Student: The target is acetolactate synthase from Roseobacteraceae: MLALTSPALAVDVPSGQPVELQEVLVDNLGTETWLRFRFIAPRIAREWGEIGFADAEPDMVHLCETLALPYIAEYGLKGEVIVISLADRATEFGVADPDATQFFEAYRPVDNTCIWEGL

The starting minibinder is: MRPDMIMRVRLSGRRVAIVLYDDDSLRVFLLKPGSNDEADRELLTLTPAERAESYRHVNSLFGIEVDEQ

Predicted structure:
């Protein structure tokens, strides 16, 4: 697994919630490579947050198309699946955190769009 | 119990939401076109194969190993 760290980037999303890129992971799974864009979105917390999964869904496709696709092109990344994740706090990938709330979507890039097809 | 993790995936050809709760229970809901209301989601009864597939989706997307219940 290759982790690409970047500076904290505040990004605009349709809901207006604050979103910051935590990290980008290149996850080689054998037959496919998954590009994981992990974001922090403090307002999605299940108890105190204002943003539930249905409200965050447009934000995640927006992040895929406006941040992930340009990032992939700029850094020459190769992958078949883009995973967008939002967490209400910084988390370690692959480590359960019962205090965190996380939302996940997987997309396949087609031209300049992110297509949700389900895995 | 409250949701910890939510994802949308395809399960046996159907578009579903998988919800993992803070007590490690897992529920899978059928996604209806044009509805974002959680009250409109239909809870599915999973076959053993569908349950195993759901846990594989959880492990793949979350990067966490969760034991099948």
């Amino acid at each position: 697994m290759l982790a690409l760290t970047s500076p904290a980037l505040a990004v605009d999303v349709p809901s207006g919630q604050p979103v910051e890129l935590q990290e980008v992971l290149v996850d080689n799974l054998g037959t496919e490579t998954w590009l994981r864009f992990r974001f922090i979105a403090p307002r999605i917390a299940r108890e105190w947050g204002e943003i539930g999964f249905a409200d965050a869904e447009p934000d995640m496709v927006h992040l895929c198309e406006t941040l992930a696709l340009p990032y992939i092109a700029e850094y020459g990344l190769k992958g078949e699946v883009i995973v967008i994740s939002l967490a209400d706090r910084a988390t370690e990938f692959g480590v359960a955190d019962p205090d965190a709330t996380q939302f996940f979507e997987a997309y396949r890039p087609v031209d300049n769009t992110c297509i949700w097809e389900g895995l | 119990m409250r949701p910890d993790m939510i994802m949308r995936v395809r399960l046996s050809g159907r578009r579903v939401a998988i919800v993992l709760y803070d007590d490690d229970s897992l529920r899978v809901f059928l996604l209806k076109p044009g509805s974002n209301d959680e009250a409109d989601r239909e809870l599915l009864t999973l076959t053993p194969a569908e349950r195993a597939e759901s846990y594989r989706h959880v492990n793949s997307l979350f990067g966490i190993e969760v034991d099948e219940q």

How does it sit on the target?

Tutor: The structures and binding effects here, however plausible, are computed rather than measured. The binder's first strand pairs with a target strand through backbone hydrogen bonds from Asp4 and Ile6 to target Gln102 and Phe104. Binder Arg8 forms salt bridges with target Glu57 and Glu105. From the binder's helix, Leu61 rests against target Val83, Phe104 and Leu119.

Student: Binder Met7, in the first strand, lies against target Phe104. How does M7I affect affinity?

Tutor: Predicted affinity decreases, so the start remains our template, the best design so far. The variant cannot be placed reliably on the target. Perhaps branched isoleucine fits less easily than flexible methionine.

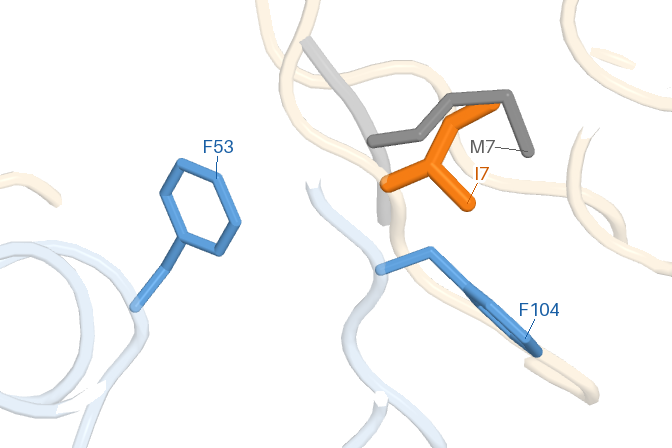
M7I, with the old side chain gray, the new one orange, and target Phe53 and Phe104 blue. Only one of the repeated predictions is pictured each time, with dashes for its possible hydrogen bonds; some don't hold up in repeat predictions, and the text doesn't count them.

Student: Binder Asp4 forms a salt bridge with target Arg46, besides its backbone bond. Would D4T bind less well than the template?

Tutor: No, it is predicted to bind better, and D4T is carried forward. Threonine gives up the salt bridge, keeps the backbone bond and meets target Pro98, while binder Arg2 gains contacts with target Pro98 and Asp99. Threonine's preference for strands may help settle this segment.

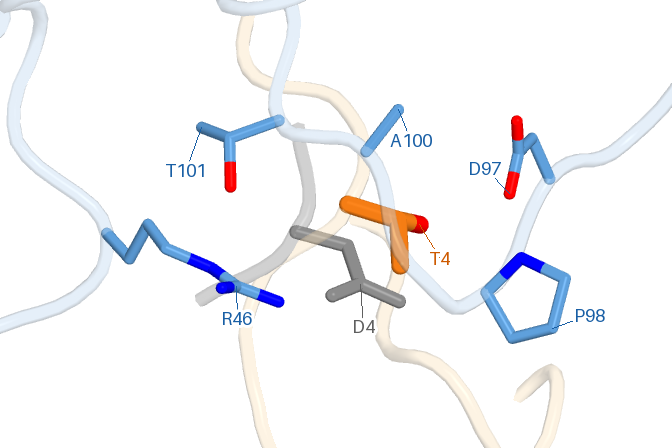
D4T beside target Arg46, Pro98 and Thr101.

Student: Binder Phe62, in the helix, touches target Phe104. How do you rate F62S?

Tutor: Most likely beneficial, with a large predicted gain, so it joins the template. Serine still touches target Phe104, and binder Ile64 gains contact with target Val95 and Ala96. The bulky ring may have kept this end of the helix from seating well.

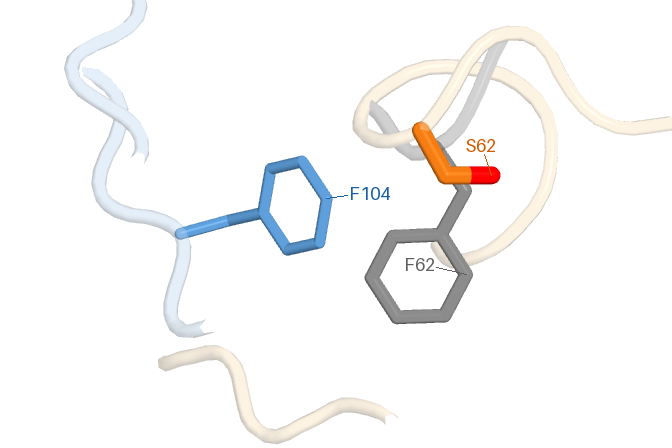
F62S beside target Phe104.

Student: In this template, binder Met7 still meets target Phe104. What does M7I do to affinity here?

Tutor: Computed affinity decreases, and Met7 stays. Isoleucine reaches the same ring, so the contacts alone don't explain the loss. Losing in both backgrounds suggests that methionine's shape matters.

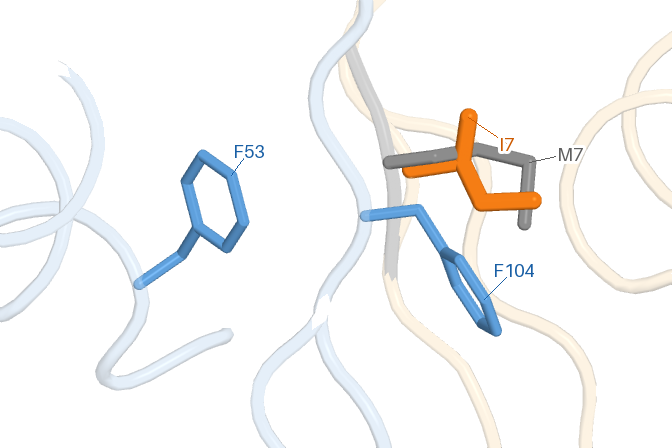
M7I near target Phe53 and Phe104.

Student: Binder Asn36, in a loop, grazes target Ala54. Would N36D weaken binding?

Tutor: No, it is expected to bind about as well, leaving the template unchanged. Aspartate grazes the same residue, probably too lightly to matter.

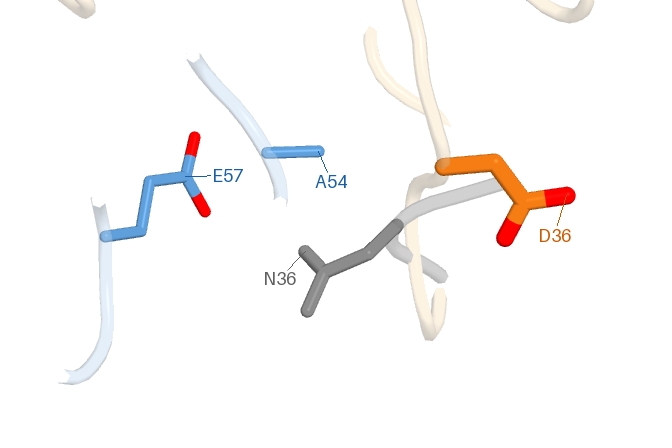
N36D near target Ala54 and Glu57.

Student: Binder Ser60, in the helix, touches target Trp34, and its backbone hydrogen-bonds to target Arg36. How does S60L rate?

Tutor: Most likely neutral, by the predictions, so serine stays. Leucine keeps both interactions. A larger hydrophobic group might suit a tryptophan neighbor, but apparently adds little here.

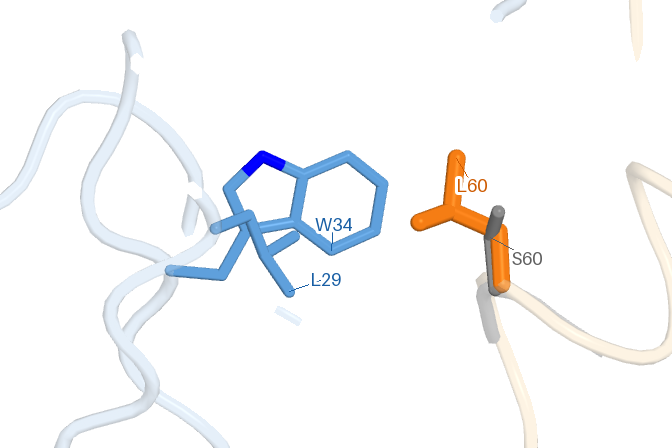
S60L beside target Leu29 and Trp34.

Student: Binder Arg10, in the first strand, hydrogen-bonds to the backbone of target Glu117 and touches target Gly118. Evaluate the effect of R10H.

Tutor: There is no discernible effect on predicted affinity, and the template stands. Histidine lies against target Trp116 and Gly118 and hydrogen-bonds to the latter, possibly an even trade for the lost bond.

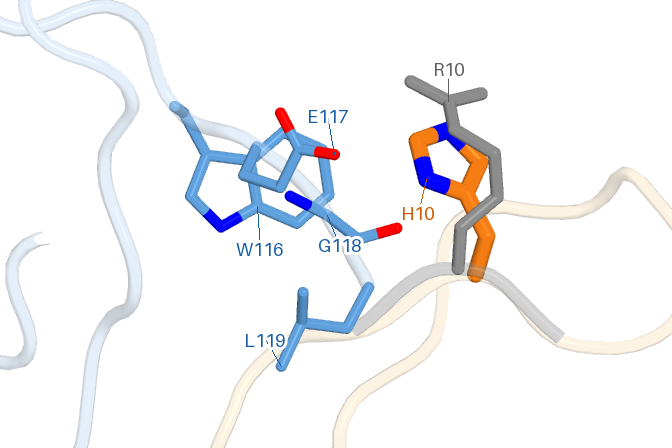
R10H with target Trp116, Glu117 and Gly118.

Student: Binder Ile6 nestles against target Phe53 and Phe103. Would I6M bind less well?

Tutor: No, about as well in the model, so it isn't adopted. Methionine keeps both aromatic contacts and the strand pairing, suggesting that either hydrophobic side chain can fill this space.

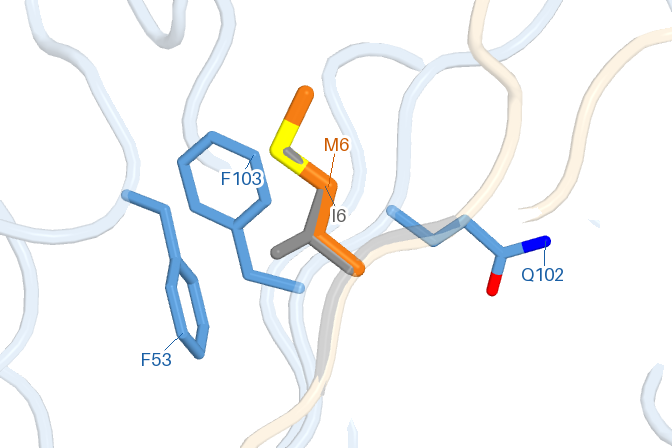
I6M with target Phe53, Gln102 and Phe103.

Student: Next door, binder Met5 leans on target Phe104. How would you rate M5K?

Tutor: Probably neutral for modelled binding, and Met5 remains. Lysine adds a hydrogen bond to target Gln102 and still meets the ring, its long carbon chain presumably standing in for methionine.

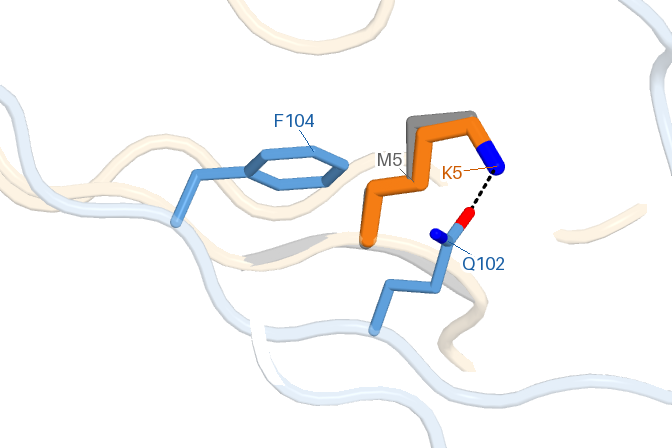
M5K beside target Gln102 and Phe104.

Student: Back at binder Ser60, against target Trp34, what is the effect of S60M?

Tutor: Computed affinity shows no clear change, so the template holds. Methionine keeps that contact and the backbone bond to target Arg36. As with leucine, extra bulk seems to bring nothing.

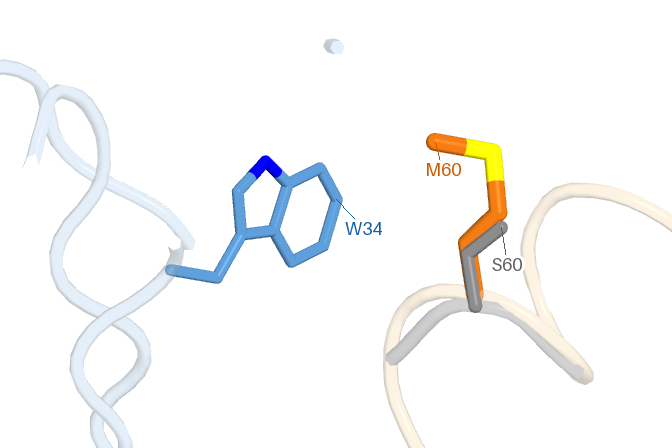
S60M beside target Trp34.

Student: Binder Arg41, in a loop, only brushes target Ala54. Would R41G bind less well than the template?

Tutor: No, it is predicted to bind better, and R41G is kept. Glycine makes no lasting contact with the target, but binder Asp37 now rests on target Ala54. Removing a long charged side chain, or freeing the backbone, may let the loop settle closer.

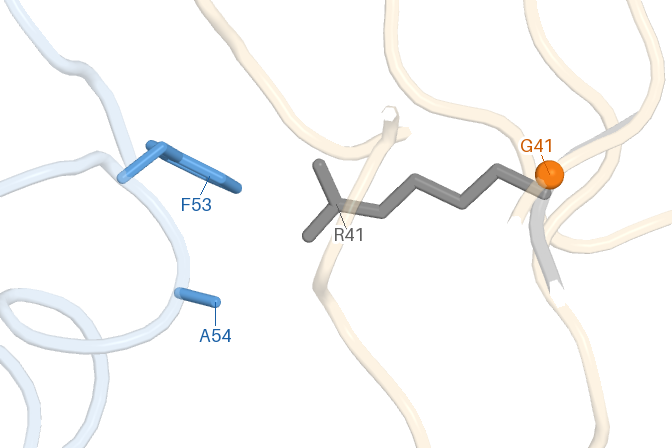
R41G near target Phe53 and Ala54.

Student: Binder Arg2, in the opening loop, forms a salt bridge with target Glu47 and hydrogen bonds along target Pro98 to Thr101. Rate R2V.

Tutor: Neutral, most likely, in the predictions, so arginine stays. Valine has no persistent contact with the target. Those polar interactions may be worth little overall because water competes for them.

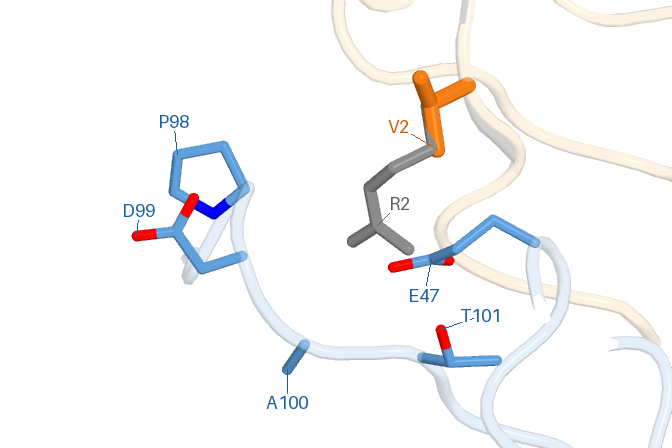
R2V with target Glu47 and Pro98 through Thr101.

Student: Returning to binder Met5 on target Phe104, how does M5I affect affinity?

Tutor: No discernible change is predicted, and it isn't carried forward. Isoleucine keeps the ring contact, and binder Asp22 now touches target Pro98. Position 5 appears less particular about shape than position 7.

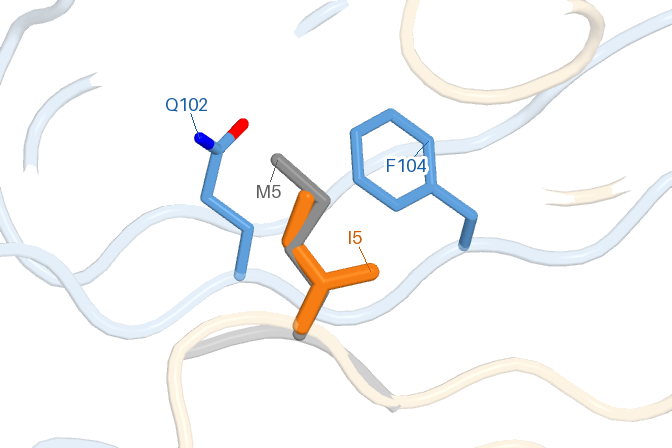
M5I beside target Gln102 and Phe104.

Student: R2E reverses the charge of binder Arg2, the partner of target Glu47. Would that variant bind less well?

Tutor: No, it is modelled to bind about as well, and the template is unchanged. Glutamate loses arginine's contacts and touches target Arg46 instead. Together with valine, this suggests the salt bridge is dispensable.

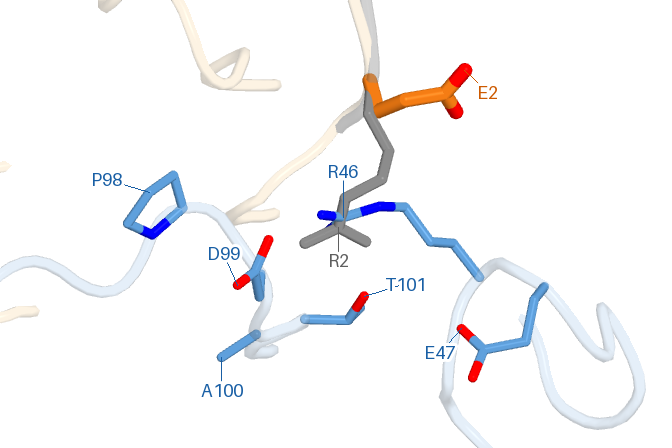
R2E with target Arg46, Glu47 and Pro98 through Thr101.

Student: Binder Arg10 now lies against target Trp116 and Gly118. How does R10A rate?

Tutor: The prediction is most likely neutral, so Arg10 stays. Alanine loses the tryptophan contact but touches target Gly118 and forms a backbone hydrogen bond with it. A long side chain seems unnecessary here.

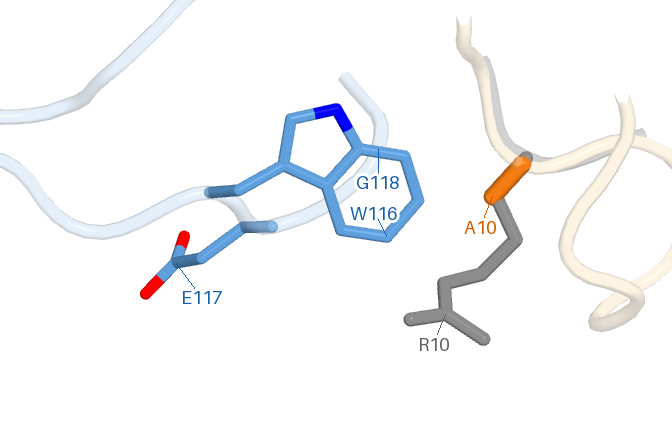
R10A with target Trp116, Glu117 and Gly118.

Student: Binder Glu38, in a loop, skims target Arg46 and Phe53. Evaluate E38D.

Tutor: Expected affinity is about the same, and the template stands. The shorter aspartate has no stable contact with the target, but there was probably little to lose.

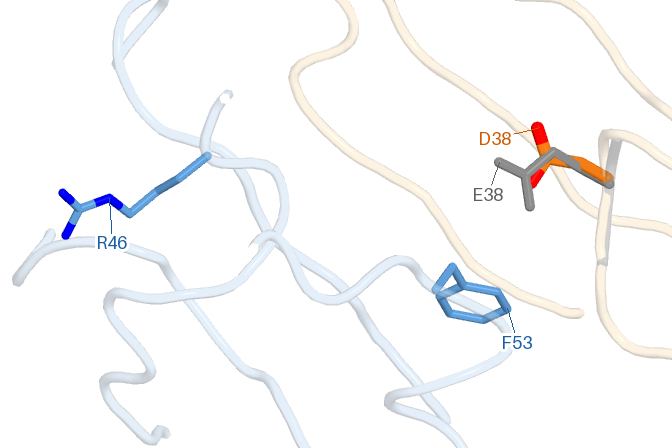
E38D near target Arg46 and Phe53.

Student: Binder Thr4 touches target Pro98 and pairs its backbone with target Gln102. Would T4H bind less well?

Tutor: No, about as well by prediction, so threonine stays. Histidine keeps both interactions and adds a hydrogen bond to the backbone of target Ala100, while binder Arg2 loses contacts with that loop. Since histidine serves as well, the gain from D4T may owe more to removing aspartate than to threonine itself.

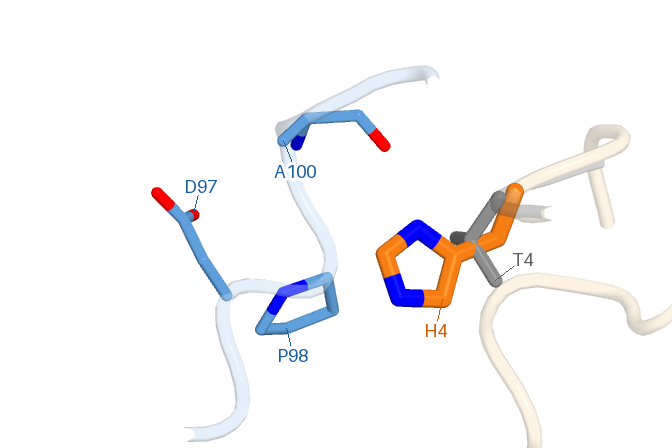
T4H beside target Asp97, Pro98 and Ala100.

Student: Which design ranks best overall?

Tutor: The one combining D4T, R41G and F62S, which is predicted to bind far better than the start and has a confidently modelled interface: MRPTMIMRVRLSGRRVAIVLYDDDSLRVFLLKPGSNDEADGELLTLTPAERAESYRHVNSLSGIEVDEQ

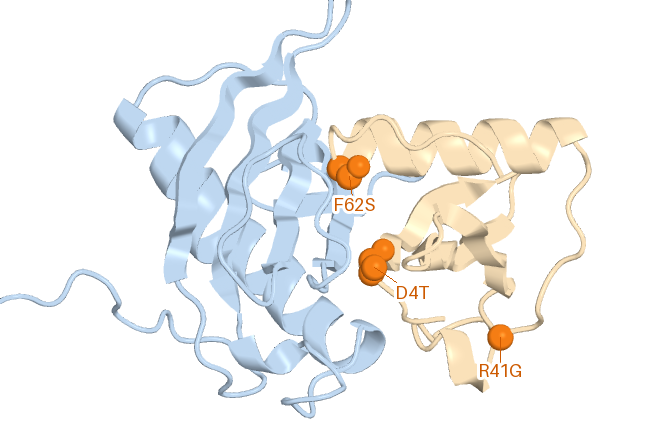
The final complex, with the target pale blue, the binder pale orange and the edits D4T, R41G and F62S as orange spheres.

Student: So what does this target want from a binder?

Tutor: The predictions favor a strand whose backbone, at binder positions 4 and 6, pairs with target Gln102 and Phe104, and whose side chains cover the nearby aromatic rings. Position 6 takes isoleucine or methionine, position 7 prefers methionine to isoleucine, and position 5 accepts methionine, isoleucine or lysine. Binder Arg8 supplies a positive charge for target Glu57 and Glu105, and binder Leu61 covers a hydrophobic patch, though no variant tests either.

They also favor small residues at two binder sites: serine at 62, next to target Phe104, and glycine at 41 in the loop. Position 4 does equally well with threonine or histidine. The edits tried at binder positions 2, 10, 36, 38 and 60 hardly move predicted affinity, even when a salt bridge disappears. What the predictions advise against is aspartate at 4, isoleucine at 7, arginine at 41 and, especially, phenylalanine at 62.